Shaping a nanobody against an S4 domain protein

The target is an RNA-binding S4 domain-containing protein from Sphingobacteriaceae: MQTFTLKGEFIQMIQLLKVMNWVEHGAMAQWVVEEGLVKYNGEVDLRKRLKVKVGDIVEFDGNKVKII

The starting binder is a nanobody of 124 residues: EVQLVESGGGLVQPGGSLRLSCAASGFSISSVNSGWFRQAPGQEREFVALISRRDGSTDYSDSAKGRFTISRDNAKNTVYLQMNSLKPEDTGVYFCAAFYVETGPGRRTPEFYWGQGTQVTVSS

The site centres on a helical stretch of the target bearing Ala27, Met28, Gln30, Trp31, Val32 and Glu35. Around it lie the loop residues Glu24, His25, Gly36, Leu37 and Asp61, and Phe60 on a strand. Numbering runs sequentially along each chain, with no antibody scheme.

All structures and binding effects described here are computed, and none is measured. Each step mutates the parent sequence, meaning the best design so far, and is judged against it. At the outset, the nanobody has no reliably modelled position on the target.

Q: What comes of histidine in place of Phe99 and glycine in place of Phe112, both in the binder's CDR3 loop?

A: The predicted effect is negative, and the starting design remains the parent sequence. Neither version docks convincingly, so contacts cannot explain the result. Removing two phenylalanines may cost hydrophobic surface that could be buried against the target.

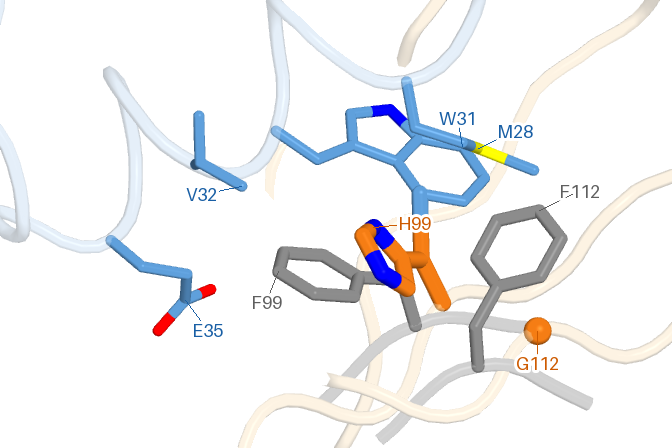
Histidine in place of Phe99 and glycine in place of Phe112, with old side chains gray, new ones orange, and target Met28, Trp31, Val32 and Glu35 blue. In every panel, a dashed line is a polar contact in that particular model; some don't hold up in repeat predictions, and the text doesn't count them.

Q: What about glycine in place of Asn33 in CDR1, phenylalanine in place of Arg53 in CDR2 and aspartate in place of Phe112?

A: Again the predicted effect is negative, and nothing is kept. There is still no dependable complex to inspect. Losing an arginine and adding an aspartate makes the binder more negative, which may suit this acidic site poorly.

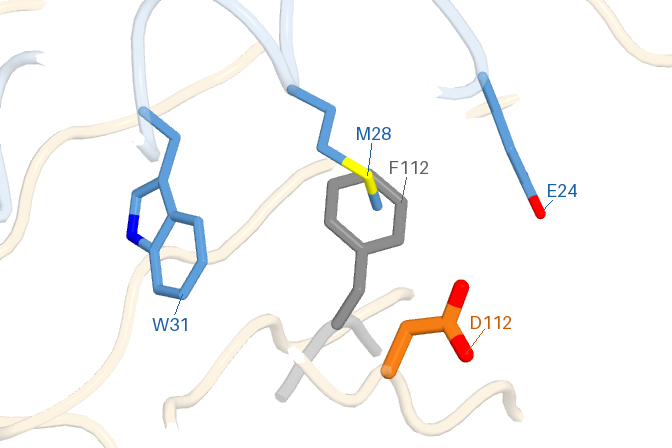
Aspartate in place of Phe112, with target Glu24, Met28 and Trp31.

Q: Suppose the binder takes arginine in place of Ser31, glycine in place of Ser52 and arginine in place of Glu102, one in each CDR?

A: The predicted effect is positive, and this becomes the parent sequence. The nanobody now settles into a defined position, yet none of the new residues touches the target consistently. Added positive charge or extra room at position 52 might help, but the mutations cannot be credited separately.

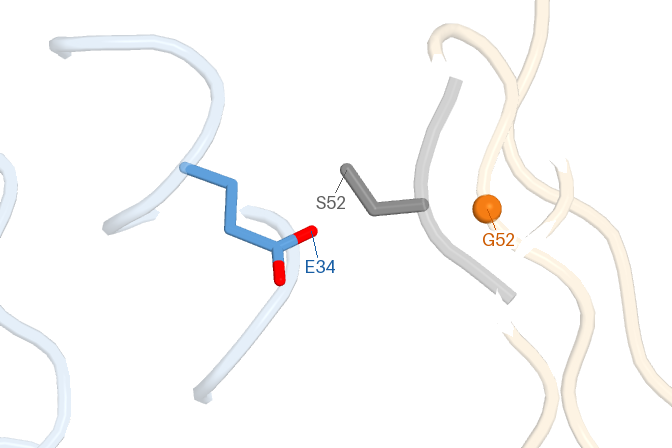
Glycine in place of Ser52, with target Glu34.

Q: How does the binder fare with leucine in place of Arg53, serine in place of Phe99 and tryptophan in place of Phe112?

A: This step has a strongly negative predicted effect and is dropped. In the parent sequence, Arg53 forms a salt bridge with target Glu35, Phe99 lies against target Trp31, Val32, Glu35 and Leu37, and Phe112 meets target Glu24 and Met28. The variant can no longer be placed reliably, plausibly because a charge pair and hydrophobic packing are disturbed together.

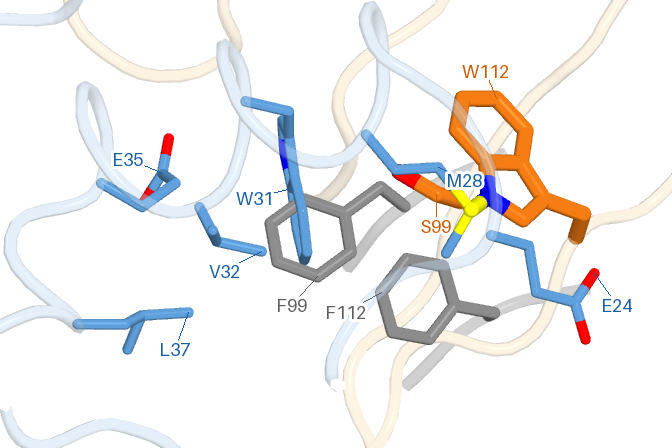
Serine in place of Phe99 and tryptophan in place of Phe112, with target Glu24, Met28, Trp31, Val32, Glu35 and Leu37.

Q: And with glycine in place of Asn33, valine in place of Phe99 and proline in place of Val101?

A: Here too the predicted effect is strongly negative, so the parent sequence stays. Its Asn33 rests on target Trp31 and hydrogen-bonds to Glu35, while its Val101, in CDR3, covers target Glu35 and Leu37. No convincing complex survives. Glycine has no side chain, valine reaches less far than phenylalanine, and proline constrains the backbone; any of these could contribute.

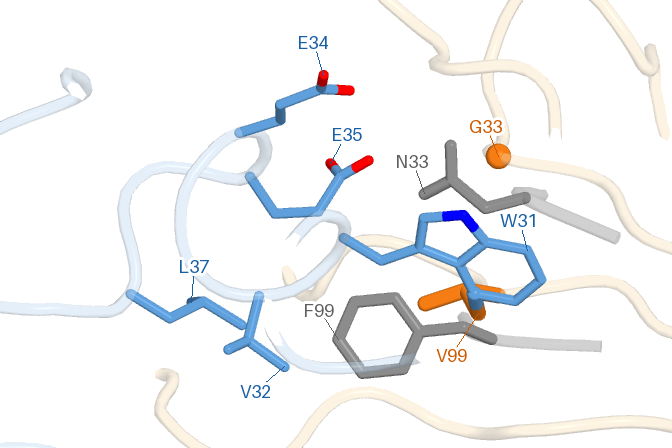
Valine in place of Phe99 and glycine in place of Asn33, with target Trp31, Val32, Glu34, Glu35 and Leu37.

Q: What does phenylalanine in place of Ser34, in CDR1, do alone?

A: The predicted effect is about neutral, and the mutation is not kept. Either side chain only grazes target Trp31, so the ring seems to add little. Elsewhere, binder Trp114 gains contact with target His25, while binder Asp59 loses its hydrogen bond to target Gln30.

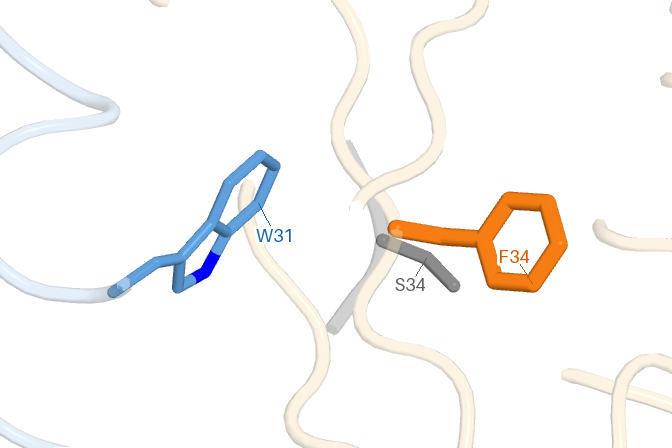
Phenylalanine in place of Ser34, with target Trp31.

Q: What follows from phenylalanine in place of Asp59 in CDR2, with leucine in place of Ala97 and glycine in place of Pro110 in CDR3?

A: Their predicted effect is negative, and the parent sequence stands. Leu97 reaches target Met28 and Trp31, where alanine only brushes Met28. However, Phe59 cannot hydrogen-bond to target Gln30, Gly110 gives up proline's packing against target Phe60 and Asp61, and binder Phe112 leaves target Glu24. The losses appear to outweigh the gain.

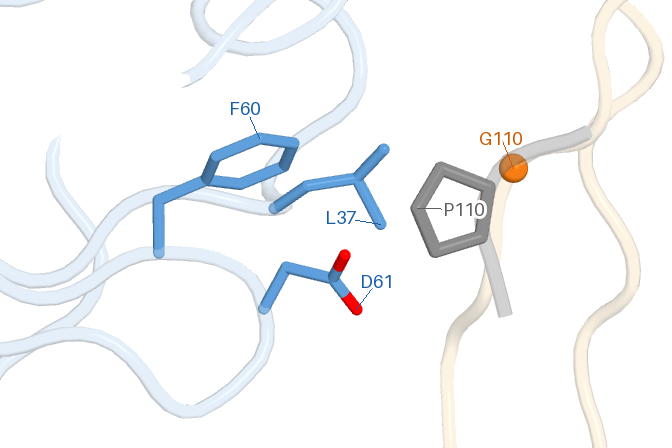
Glycine in place of Pro110, with target Leu37, Phe60 and Asp61.

Q: What if glycine in place of Pro110 comes with phenylalanine in place of Asn33 and, in CDR2, aspartate in place of Leu50?

A: Together they are predicted to be roughly neutral, and none is carried forward. The contacts with target Phe60 and Asp61 go again, as does the hydrogen bond to Gln30. In possible compensation, Phe33 spreads over target Trp31, Glu34 and Glu35, and Asp50 hydrogen-bonds to Trp31. Binder Phe37 also reaches that tryptophan, and Phe112 gains target Val23 and Val32.

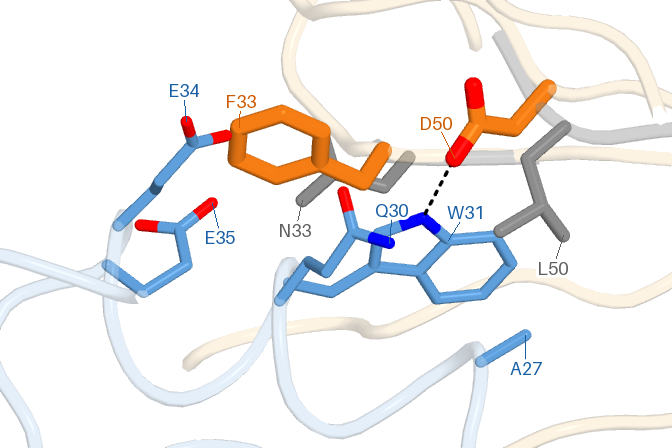
Phenylalanine in place of Asn33 and aspartate in place of Leu50, with target Ala27, Gln30, Trp31, Glu34 and Glu35.

Q: How about threonine in place of Ser34, with threonine in place of Gly104 in CDR3?

A: The pair has a negative predicted effect and is set aside. Position 34 still only skims target Trp31, and position 104 makes no lasting contact either way. The damage seems indirect, perhaps through loop shape: binder Pro110 comes off target Phe60 and Asp61, and binder Asp59 loses its bond to target Gln30.

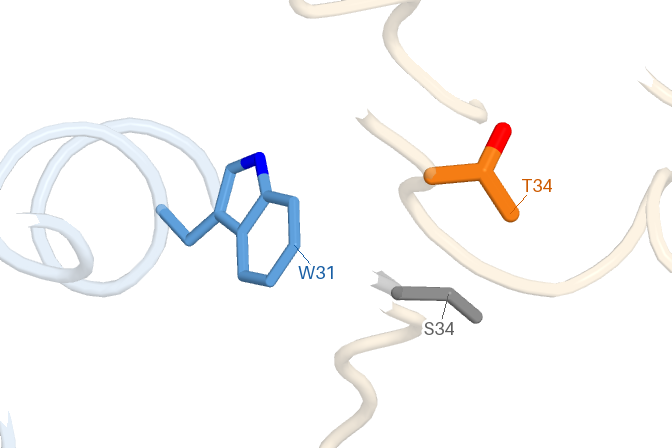
Threonine in place of Ser34, with target Trp31.

Q: What happens with alanine in place of the binder's Val32, in CDR1?

A: The predicted effect is positive, and Ala32 joins the parent sequence. The contacts do not explain why. Neither residue holds on to the target, binder Leu50 loses target Ala27, and binder Asp59 loses its hydrogen bond to target Gln30. A smaller side chain may let the loop sit more comfortably.

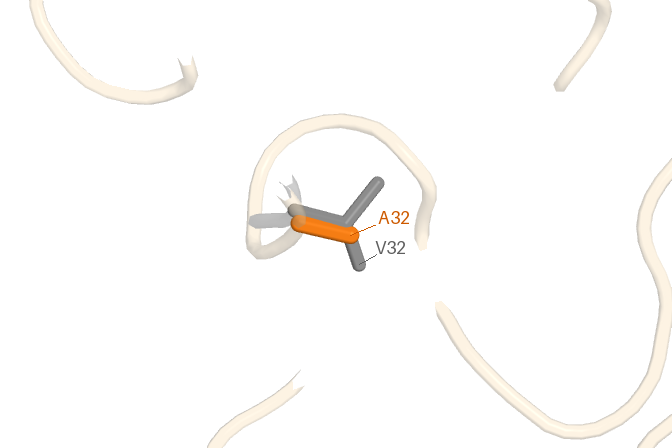
Alanine in place of binder Val32, with no target residue near enough to draw.

Q: And threonine in place of Ser34, now paired with leucine in place of Phe99?

A: Both enter the parent sequence, for the predicted effect is positive. Leu99 keeps the packing against target Trp31 and Val32 while giving up Glu35 and Leu37, and Thr34 stays at the fringe of Trp31. Leucine may fit this hydrophobic patch more neatly despite touching less of it, though this step does not isolate its share.

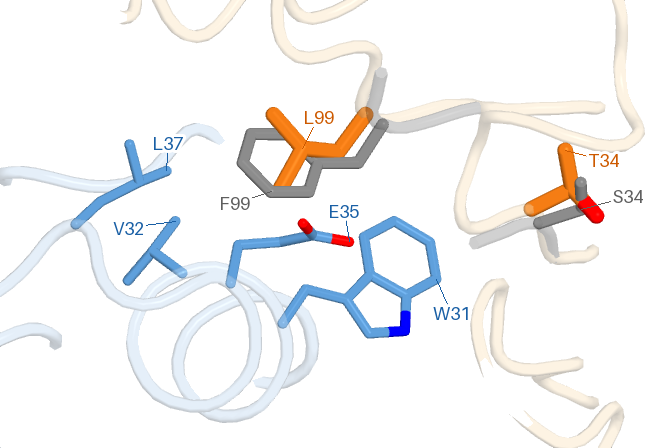
Leucine in place of Phe99 and threonine in place of Ser34, with target Trp31, Val32, Glu35 and Leu37.

Q: What does an added hydroxyl do, with tyrosine in place of Phe112?

A: Its predicted effect is negative, so phenylalanine stays. Phe112 now sits against target Glu24, Met28 and Val32. Tyrosine keeps the first two but loses Val32, and binder Trp114 parts from target His25. A polar ring tip probably suits this largely hydrophobic spot poorly.

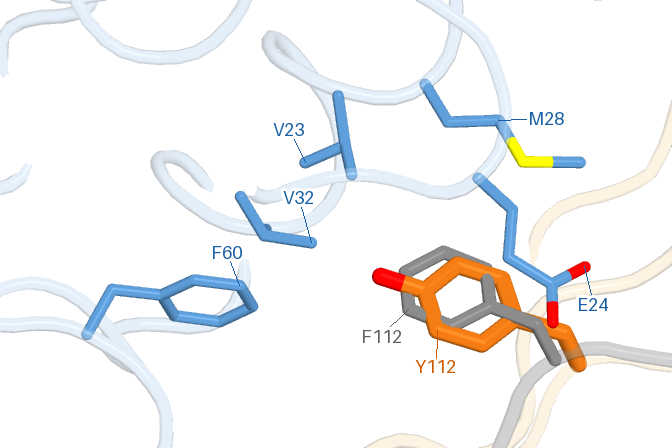
Tyrosine in place of Phe112, with target Val23, Glu24, Met28, Val32 and Phe60.

Q: What comes of aspartate in place of Asn33 and lysine in place of Leu99?

A: The predicted effect is large and negative, and both are discarded. The variant has no trustworthy placement. Aspartate would put a negative charge where Asn33 hydrogen-bonds to target Glu35, and lysine would bring a charge to where Leu99 meets target Trp31 and Val32. Either could be costly.

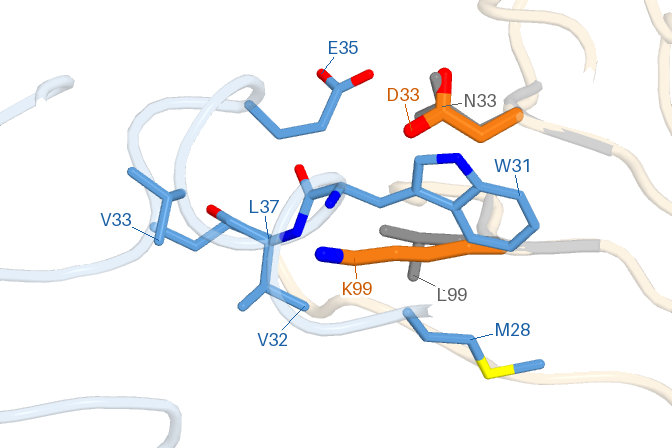
Lysine in place of Leu99 and aspartate in place of Asn33, laid onto the parent sequence's pose, with target Met28, Trp31, Val32, Val33, Glu35 and Leu37.

Q: Suppose the binder has asparagine in place of Arg31, proline in place of Asn33 and phenylalanine in place of Gly52?

A: Little net effect is predicted, and the parent sequence is unchanged. Binder position 31 still makes no steady contact. Pro33 touches target Trp31 and Glu35 without the hydrogen bond, and Phe52 adds packing against target Gln30, Trp31 and Glu34. Apparently offsetting this, binder Val101 and Arg108 lose their packing and salt bridge, respectively, with target Glu35, and binder Asp55 nears the like-charged target Glu34.

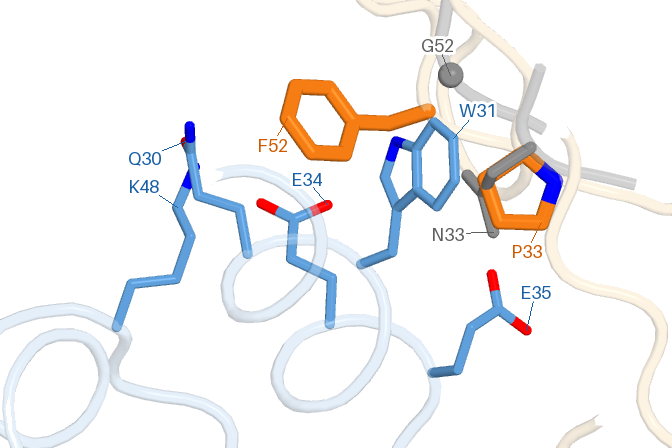
Proline in place of Asn33 and phenylalanine in place of Gly52, with target Gln30, Trp31, Glu34, Glu35 and Lys48.

Q: How do tyrosine in place of Leu50 and leucine in place of Phe112 fare?

A: Their predicted effect is strongly negative, and neither is kept. In the parent sequence, Leu50 leans on target Trp31 and Phe112 spans target Glu24, Met28 and Val32; the variant finds no dependable fit. Tyrosine may crowd the tryptophan, leucine may underfill the ring's space, or both.

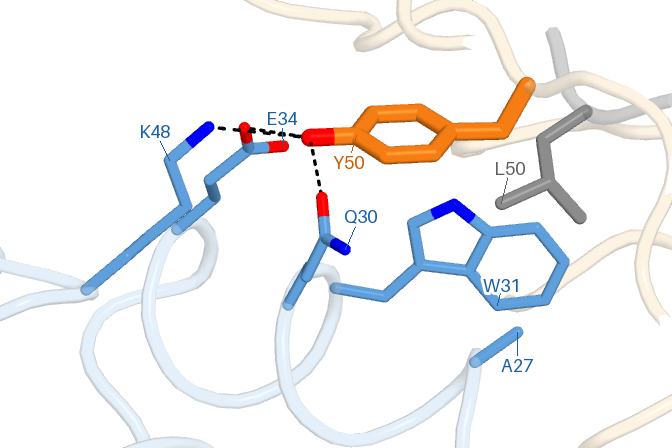
Tyrosine in place of Leu50, with target Ala27, Gln30, Trp31, Glu34 and Lys48.

Q: What about serine in place of Asp59?

A: The predicted effect is essentially neutral, and Asp59 remains. Both residues make only glancing contact with target Gln30, so there seems little at stake on this edge of the interface.

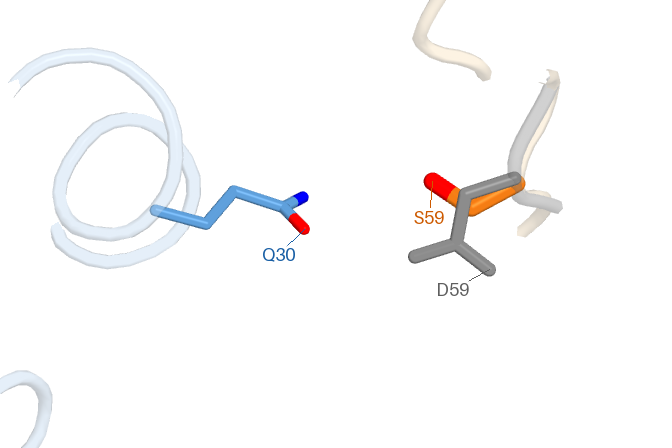
Serine in place of Asp59, with target Gln30.

Q: And valine in place of Leu50?

A: This mutation is also predicted to be about neutral, and leucine stays. Valine still rests on target Trp31, which may be enough here. Binder Phe37, Phe112 and Trp114 lose contact with target Met28, Glu24 and His25, respectively, at no evident cost.

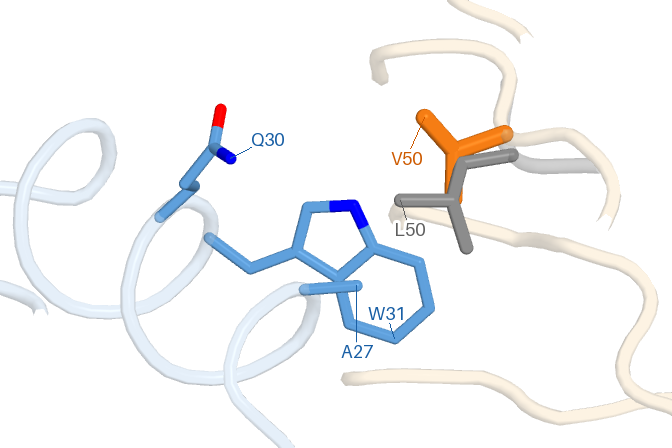
Valine in place of Leu50, with target Ala27, Gln30 and Trp31.

Q: What happens with isoleucine in place of Asn33, glutamate in place of Gly35 in CDR1 and isoleucine in place of Leu99?

A: The predicted effect is strongly negative, and the parent sequence holds. The variant cannot be docked with confidence. Binder Gly35 just brushes target Trp31, where a long, charged side chain may not fit. Isoleucine cannot supply Asn33's hydrogen bond to target Glu35, and at position 99 its branching near the backbone may spoil packing against target Trp31 and Val32.

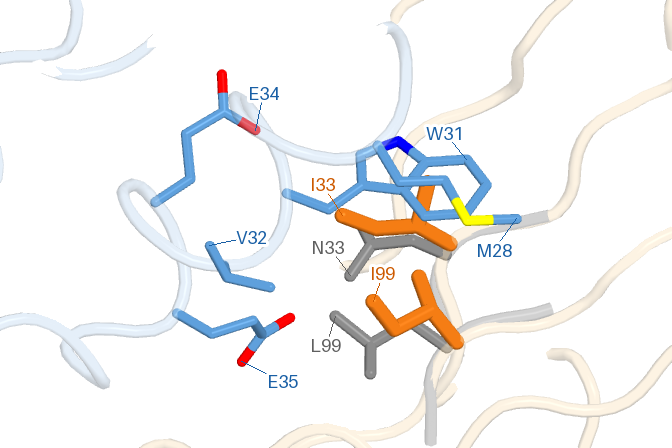
Isoleucine in place of both Leu99 and Asn33, laid onto the parent sequence's pose, with target Met28, Trp31, Val32, Glu34 and Glu35.

The best design overall carries Arg31, Ala32, Thr34, Gly52, Leu99 and Arg102: EVQLVESGGGLVQPGGSLRLSCAASGFSISRANTGWFRQAPGQEREFVALIGRRDGSTDYSDSAKGRFTISRDNAKNTVYLQMNSLKPEDTGVYFCAALYVRTGPGRRTPEFYWGQGTQVTVSS

It is predicted to be far better than the starting design, and its interface is modelled with moderate confidence.

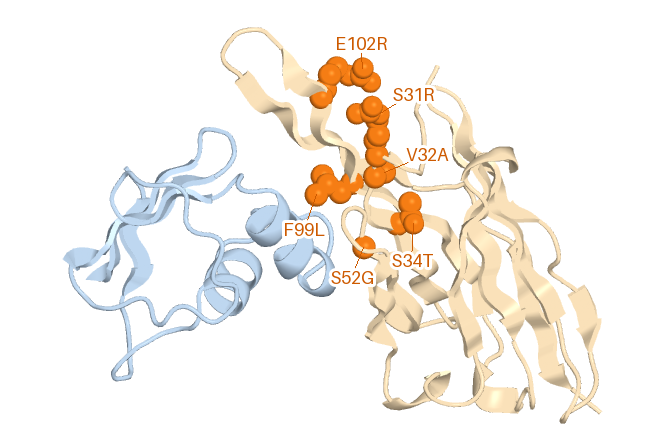
The whole final complex, with the target pale blue, the binder pale orange and side chains that differ from the start as orange spheres.

What, then, does this target want? The predictions favor hydrophobic cover for its Met28, Trp31 and Val32, supplied by binder Leu99, Phe112 and a modest side chain such as leucine or valine at position 50. Target Glu35 takes a hydrogen bond from Asn33 and salt bridges from Arg53 and Arg108, although phenylalanine or proline at binder position 33 is tolerated in some combinations. Binder Val101 covers target Leu37, and Pro110 meets target Phe60 and Asp61. The framework contributes too, with Phe37, Arg45, Phe47 and Trp114 lining the target from Glu24 to Met28.

The predictions disfavor tyrosine at binder position 112, and every combination that removes that phenylalanine also loses ground. So do combinations that remove Arg53 or put histidine, serine, lysine, valine or isoleucine at position 99, though there the blame cannot be pinned on one mutation. They also favor alanine at binder position 32, which makes no steady contact, so the loop residues behind the interface deserve attention alongside those that touch the target.